# Side-chain swaps in a minibinder against Mycoplasma Prp

The target is the ribosomal processing cysteine protease Prp from Mycoplasma.

Target sequence: MIKIEFSKDSLLVSGHANFAPKGQDIVCAAVSALVTGSAEIWKDLPSVKISIKENSYSFHFLEKDDKLAWELKFLLSHLKIIASNYPRCVKFIWEG

Starting binder sequence: YFFFFFSDNIAEDVKKFATLSRKAFLEVVSEAKDEELAESLFERYIKFFKFFFKILLKNFKLSEEEKKEIEEIEKEALKEIDEIKKKRRA

Structure prediction before any mutation:
Amino acid sequence: MIKIEFSKDSLLVSGHANFAPKGQDIVCAAVSALVTGSAEIWKDLPSVKISIKENSYSFHFLEKDDKLAWELKFLLSHLKIIASNYPRCVKFIWEG
Amino acid sequence: YFFFFFSDNIAEDVKKFATLSRKAFLEVVSEAKDEELAESLFERYIKFFKFFFKILLKNFKLSEEEKKEIEEIEKEALKEIDEIKKKRRA
Repeated sequence: MIKIEFSKDSLLVSGHANFAPKGQDIVCAAVSALVTGSAEIWKDLPSVKISIKENSYSFHFLEKDDKLAWELKFLLSHLKIIASNYPRCVKFIWEG
Repeated sequence: YFFFFFSDNIAEDVKKFATLSRKAFLEVVSEAKDEELAESLFERYIKFFKFFFKILLKNFKLSEEEKKEIEEIEKEALKEIDEIKKKRRA
């Protein structure tokens, strides 16, 4: 199961990645593309601290200009849609 | 055995995801008031789609028929994105 935990300035995605060998692989592929793609795009931004561990991606947003805020909105909207449609595979937790 | 895994046809699951993803994208971009931000979001969406399909084609055990179907879905999804972009300008 993939857990997506978001609070104001922090996004943690865990449990995805290299352990999705079954018919749920497309869901893991979608989450992985969103998260890994975002990590690659934001890697050179000093306003985002990215930590990549074996089973988790962690994003900490130190400062959000308009472009970054909208890119995060794009990411979260997609993650929410995936979680809503595949609730047994992805859980979205909003800490508010 | 669970009925939710009747998706022995990965291409249909990919189509469903492409539709869901477009819906999510359209909701976000419809709220963008700045044309430069909207164009940036379209570029981000296209990059995401290309990366998603790269992961599928690289990491999944796909038959040649499945690969061809997935490549056609990607092509159609990118064409739909371009059409939406043109419509938004008008």

None of these binders has been made or tested; their structures and binding effects are all predictions.

## 1. Lysine in place of Arg44

Lysine in place of Arg44, on the binder's second helix, is predicted to be unfavorable against Prp. Arginine hydrogen-bonds to target Ser38 and lies against Ile41 and Phe74. The shorter lysine keeps only Ile41 of these, and forms a salt bridge with target Glu71 near the like-charged Lys67. Lost packing on Phe74 and charge repulsion may outweigh the new bridge. The starting design remains the baseline.

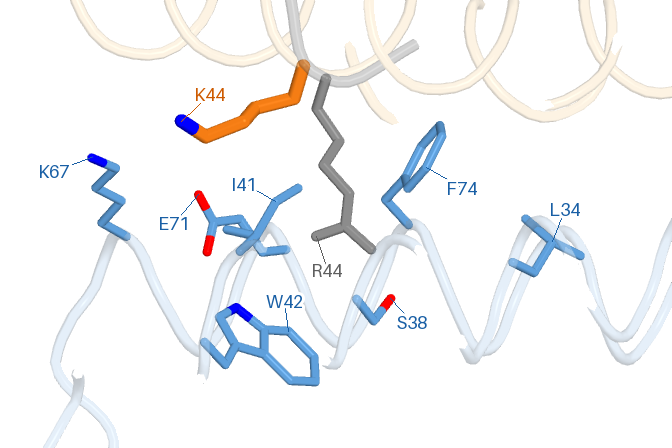
Lysine (orange) in place of Arg44 (gray), with target residues in blue, including Ser38, Glu71 and Phe74. The close-ups each come from a single predicted structure, whose polar contacts are dashed; some don't hold up in repeat predictions, and the text doesn't count them.

## 2. Isoleucine in place of Asp13, aspartate in place of Arg44

This variant puts isoleucine in place of Asp13, on the first helix, and aspartate in place of Arg44; the computed effect is unfavorable for binding. Isoleucine touches target Ile26 as its predecessor does. Asp44 gives up target Ser38, Ile41 and Phe74 and brings a negative charge beside Glu71. That makes it the likelier cause, although the swaps are not separated. Neither is kept.

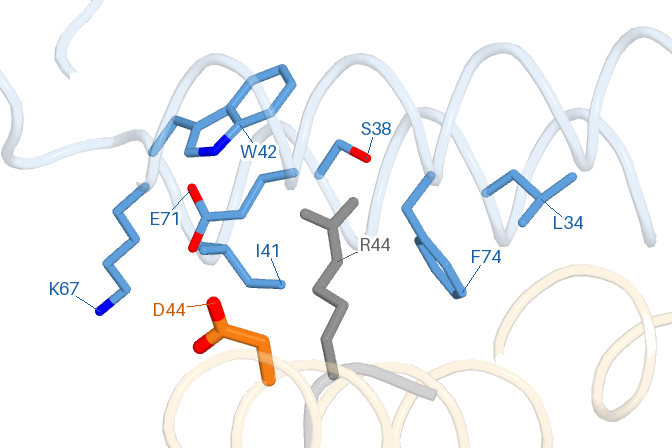
Aspartate in place of Arg44, with target Ser38, Ile41, Glu71 and Phe74.

## 3. Tryptophan in place of Asp13

Applied to the baseline, tryptophan in place of Asp13 is predicted to disfavor binding. The indole reaches beyond target Ile26 to Ala30 and Tyr86, hydrogen-bonding to the latter. Farther along the binder, however, Leu20, Ala24 and Ala32 lose contact with target Asn85, Ile81 and Trp70, respectively. The bulky ring may gain local contacts by unseating the rest of the helix. Asp13 stays.

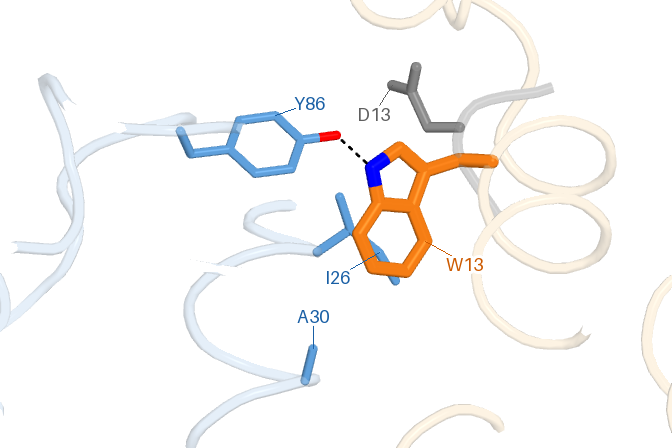
Tryptophan in place of Asp13, with target Ile26, Ala30 and Tyr86.

## 4. Leucine in place of Phe25, valine in place of Phe48

With leucine in place of Phe25 on the first helix and valine in place of Phe48 on the second, the binder is expected to be a looser partner. Leu25 preserves the contact with target Phe74. Phe48 spans target Ala33, Leu34, Phe74 and His78, whereas valine reaches only Leu34. An underfilled hydrophobic patch is a plausible explanation, though Leu25 may contribute. The baseline is unchanged.

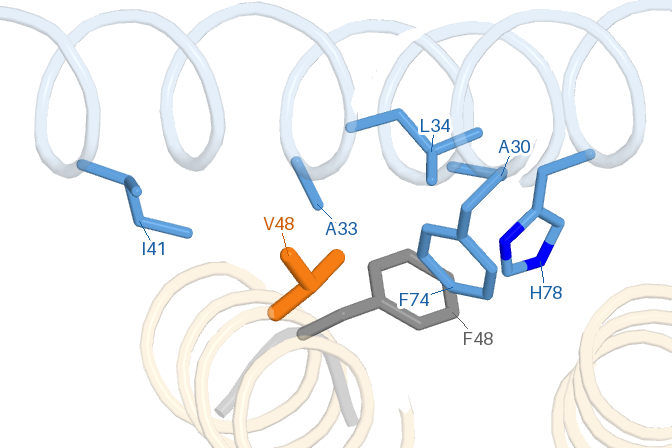
Valine in place of Phe48, with target Ala33, Leu34, Phe74 and His78.

## 5. Leucine in place of Phe52, proline in place of Phe60

Leucine in place of Phe52, on the second helix, and proline in place of Phe60, in the following loop, have essentially no predicted effect. Leu52 keeps target Ala29 and Ala30 and trades Ala33 for Ile26. Proline loses the ring's contacts with target Asp25, Ile26 and Ala29, but binder Leu56 picks up the last two, perhaps compensating. Neither swap is adopted.

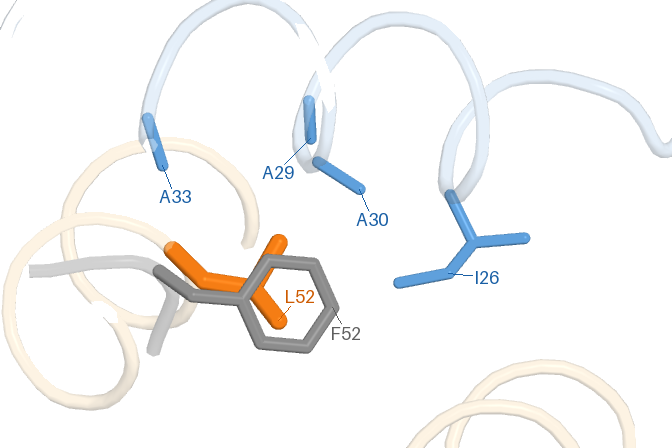
Leucine in place of Phe52, with target Ile26, Ala29, Ala30 and Ala33.

## 6. Alanine in place of Ser21, isoleucine in place of Phe60

For alanine in place of Ser21, on the first helix, with isoleucine in place of Phe60, the computed effect is favorable for binding. Ala21 loses serine's side-chain hydrogen bond to target His78 but retains the backbone one. Ile60 keeps only target Asp25, while binder Leu56 and Phe4 gain contacts with target Ile26 and Tyr86, respectively.

Other packing on target His78 and Trp70 is lost, so the contacts do not readily explain the gain, and neither swap can be credited alone. Both enter the baseline.

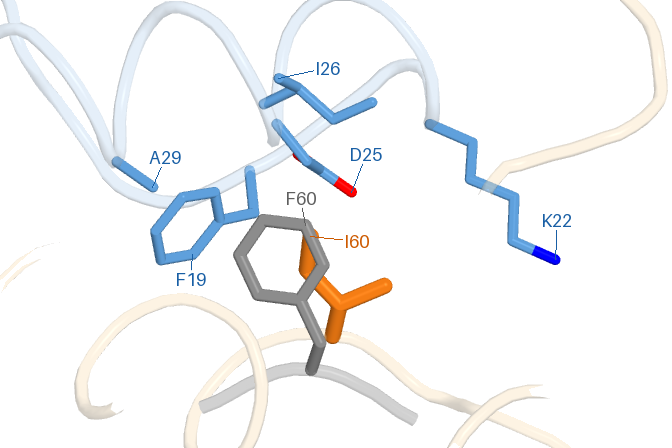
Isoleucine in place of Phe60, with target Asp25, Ile26 and Ala29.

## 7. Glutamine in place of Tyr45

On the new baseline, glutamine in place of Tyr45, in the second helix, is predicted to favor binding. Both side chains rest against target Phe74, but glutamine also hydrogen-bonds to His78. Its flexible amide probably suits a spot where an aromatic surface adjoins a polar imidazole. Binder Lys23, Val28 and Leu41 also gain packing, while Asp13 and Phe48 lose some. Made alone, this swap accounts for the improvement, and it joins the baseline.

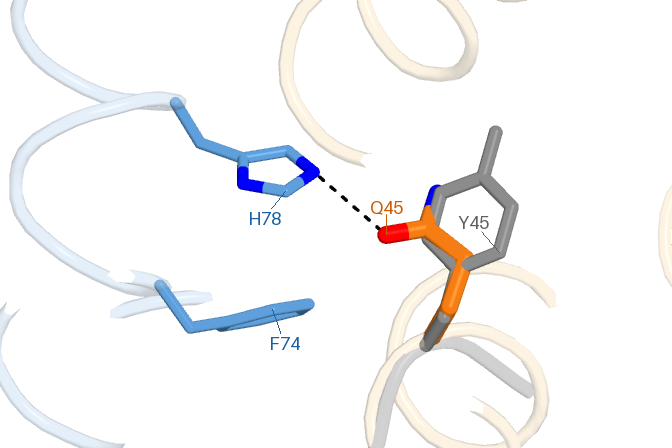
Glutamine in place of Tyr45, with target Phe74 and His78.

## 8. Asparagine in place of Glu27, methionine in place of Phe48

Given asparagine in place of Glu27, on the first helix, and methionine in place of Phe48, the binder is expected to hold Prp about as well as before. Either residue at position 27 only grazes target Ser77. Phe48 now covers target Ala30, Ala33, Leu34 and His78, of which methionine keeps Leu34. Valine keeps that same contact in variant 4, so contacts alone do not explain the tolerance; the longer methionine may fill the space better. The baseline stands.

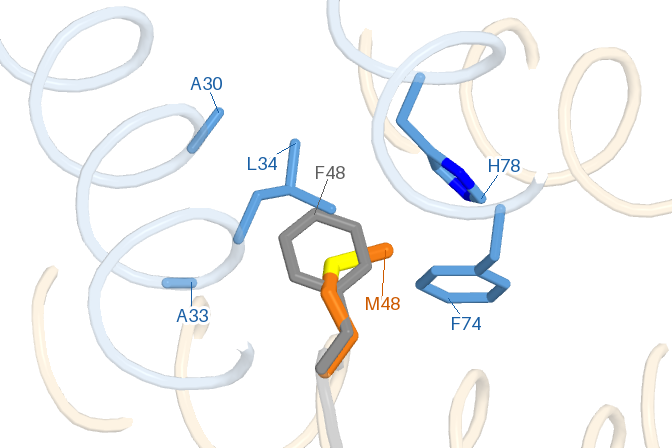
Methionine in place of Phe48, with target Ala30, Ala33, Leu34 and His78.

## 9. Serine in place of Val28, methionine in place of Phe48

Serine in place of Val28, on the first helix, together with methionine in place of Phe48, is predicted to be strongly unfavorable. Valine nestles among target Trp70, Lys73 and Phe74, whereas the small, polar serine scarcely reaches this surface. Met48 again touches only target Leu34. Since variant 8 tolerates that methionine, the large loss most likely reflects the missing nonpolar packing at position 28. Both swaps are discarded.

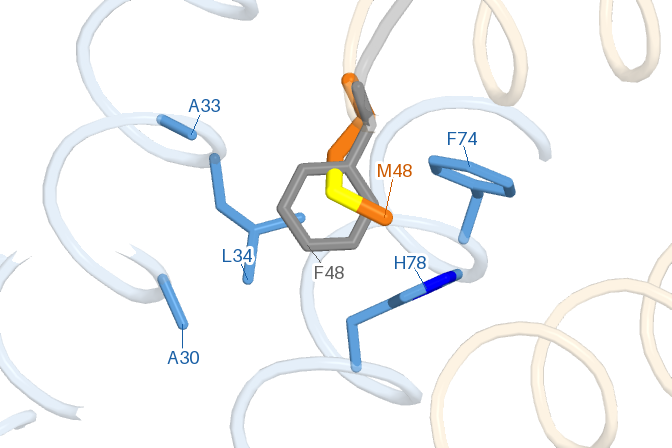
Methionine in place of Phe48, shown with target Ala33, Leu34, Phe74 and His78.

## 10. Lysine in place of Glu31, arginine in place of Phe48

This variant has lysine in place of Glu31, at the end of the first helix, and arginine in place of Phe48; the modelled effect is strongly unfavorable for binding. No reliable bound arrangement emerges, so the new contacts are unknown. In the baseline, Glu31 lies against target Trp70 and forms a salt bridge with Lys73. Lysine would make that pairing repulsive, while Arg48 would put a charge on a largely nonpolar patch. Either could be responsible, and neither is kept.

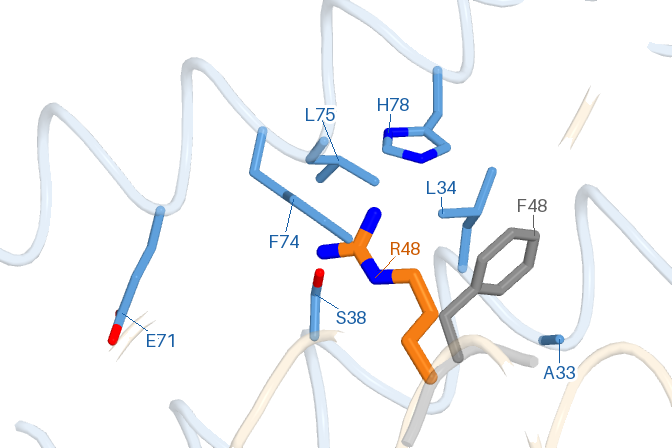
Arginine in place of Phe48, with the variant overlaid on the baseline's pose near target Leu34, Phe74 and His78.

## 11. Tryptophan in place of Ile10, methionine in place of Lys23

Applied to the first helix, tryptophan in place of Ile10 and methionine in place of Lys23 are predicted to be binding-neutral. Tryptophan meets the same target residues as isoleucine, Lys22 and Ile26, so its extra bulk finds no new partner. Methionine only brushes target Ile81, against which the lysine packs. The baseline keeps Ile10 and Lys23.

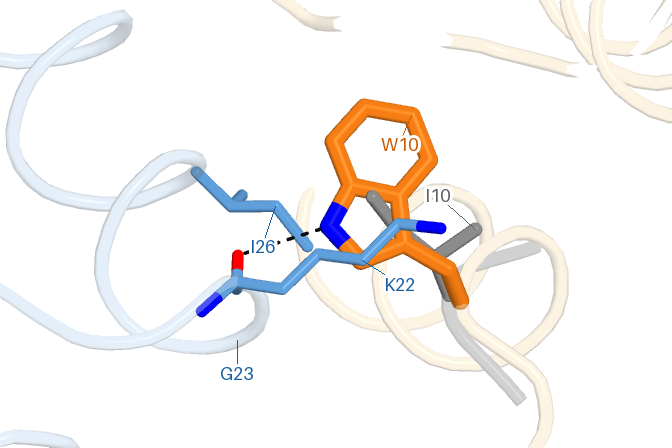
Tryptophan in place of Ile10, with target Lys22, Gly23 and Ile26.

## 12. Isoleucine in place of Phe17, leucine in place of Phe51

With isoleucine in place of Phe17 on the first helix and leucine in place of Phe51 on the second, Prp is expected to find the binder a tighter partner. Ile17 retains target Ile26 and exchanges Ala30 and Ile82 for Val27 and Tyr86. Leu51 keeps target Ala33 but leaves Thr36. Binder Lys16 and Ile60 gain contacts with target Tyr86 and Ile26, respectively.

The smaller aliphatic side chains may let the helices settle more comfortably, although their separate contributions are unknown. Both become part of the baseline.

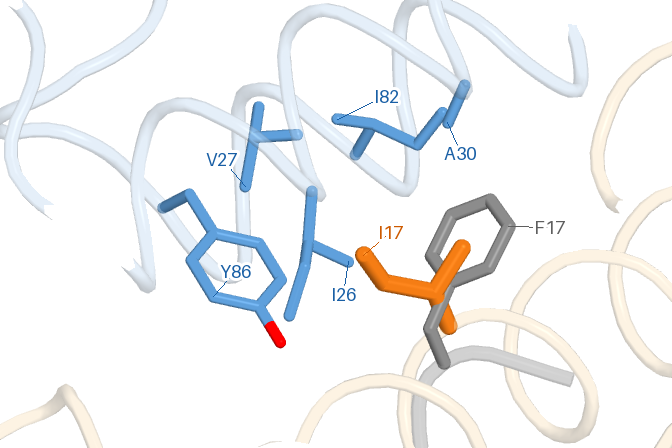
Isoleucine in place of Phe17, with target Ile26, Val27, Ala30, Ile82 and Tyr86.

## 13. Methionine in place of Arg44, serine in place of Ala90

Methionine in place of Arg44 and serine in place of the C-terminal Ala90 have no appreciable predicted effect. Position 90 has no lasting target contact either way. Methionine forfeits hydrogen bonds to target Ser38 and the Leu34 backbone, but keeps Ile41 and Phe74. Binder Lys47 gains a salt bridge with target Glu40, which may compensate. Because lysine and aspartate at position 44 both lose target Phe74, packing there may matter more than hydrogen bonding. The baseline is retained.

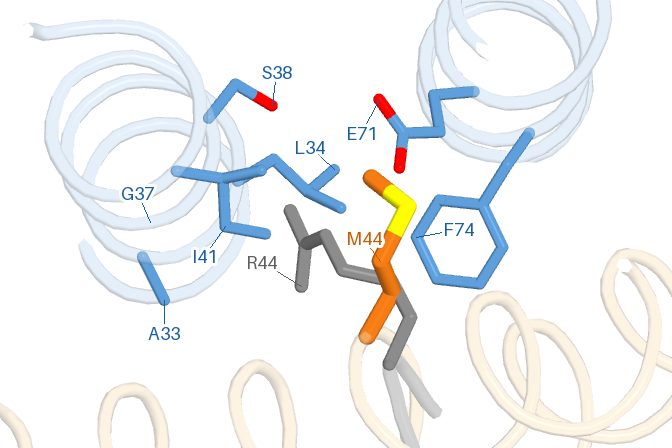
Methionine in place of Arg44, with target Leu34, Ser38, Ile41 and Phe74.

## 14. Asparagine in place of Ser30

For asparagine in place of Ser30, on the binder's first helix, the computed effect is neutral. Neither side chain makes a stable contact with Prp, so exchanging one small polar group for another presumably leaves the interface undisturbed. Ser30 stays.

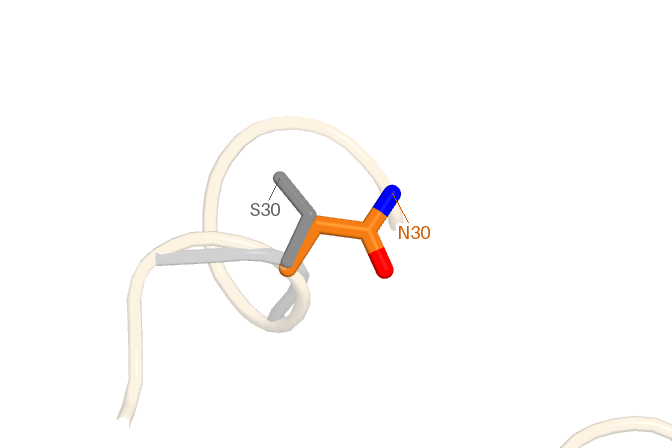
Asparagine in place of Ser30, with no target residue near enough to show.

## 15. Alanine in place of Asp13, phenylalanine in place of Lys47

Applied to the baseline, alanine in place of Asp13 and phenylalanine in place of Lys47, on the second helix, leave predicted binding about the same. Position 13 only skims the target before and after. Phe47 reaches target Gly37 and Ile41, where lysine has no stable contact. Meanwhile, binder Arg44 trades its hydrogen bonds for a salt bridge with target Glu71, close to Lys67. Gains and losses may cancel, and neither swap is carried forward.

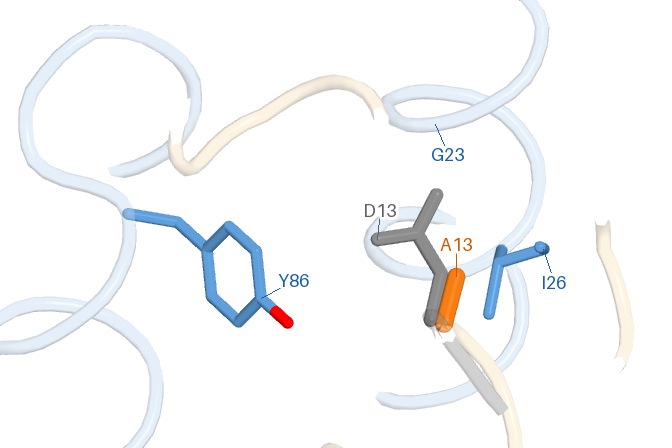
Alanine in place of Asp13, with target Gly23, Ile26 and Tyr86.

## 16. Leucine in place of Ala24

With leucine in place of Ala24, on the first helix, the binder is predicted to be a looser partner. Alanine fits against target Ser77, His78 and Ile81 and makes a backbone hydrogen bond to Ser77. Leucine touches the same residues but loses that bond, and binder Val28 parts from target Lys73. The larger side chain probably wedges apart closely packed helices. Ala24 stays.

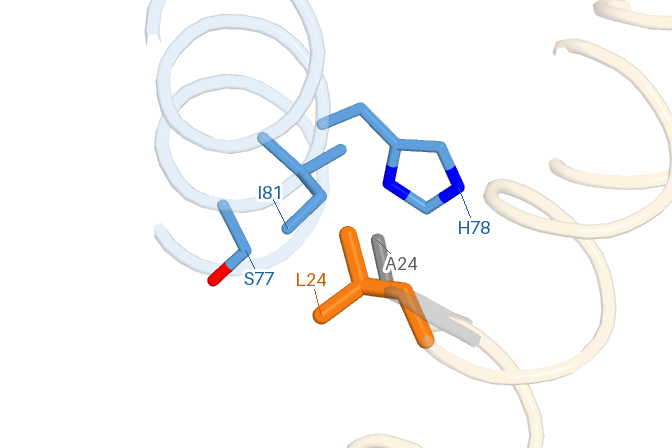
Leucine in place of Ala24, with target Ser77, His78 and Ile81.

## The resulting design and what Prp favors

The best design is variant 12, which carries Ile17, Ala21, Gln45, Leu51 and Ile60. It is predicted to bind far better than the starting design, and its interface is modelled with confidence.

Final binder sequence: YFFFFFSDNIAEDVKKIATLARKAFLEVVSEAKDEELAESLFERQIKFFKLFFKILLKNIKLSEEEKKEIEEIEKEALKEIDEIKKKRRA

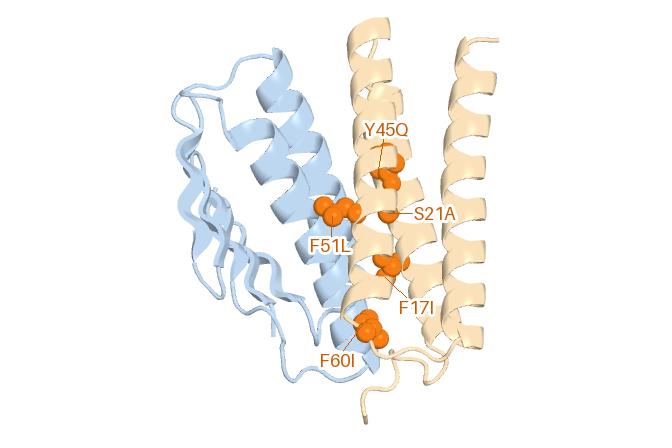
The final complex, with the target in pale blue, the binder in pale orange and the side chains that differ from the start as orange spheres.

On the binder's first helix, the predictions favor a small residue at position 24, against target Ser77, and a nonpolar one at 28, against Trp70 and Phe74. Nearby, binder Glu31 pairs with target Lys73. On the second helix, they favor glutamine at 45 to hydrogen-bond with target His78, a long side chain at 44 that reaches Phe74, and a sizable hydrophobic one at 48 over Leu34. Aliphatic residues at 17, 51 and 60 and alanine at 21 are also favored, though only on the evidence of paired swaps.

The predictions argue against tryptophan at 13, leucine at 24 and lysine at 44. Paired swaps also caution against serine at 28, lysine at 31, aspartate at 44, and valine or arginine at 48. Overall, they favor snug nonpolar packing and a well-placed hydrogen bond over added bulk.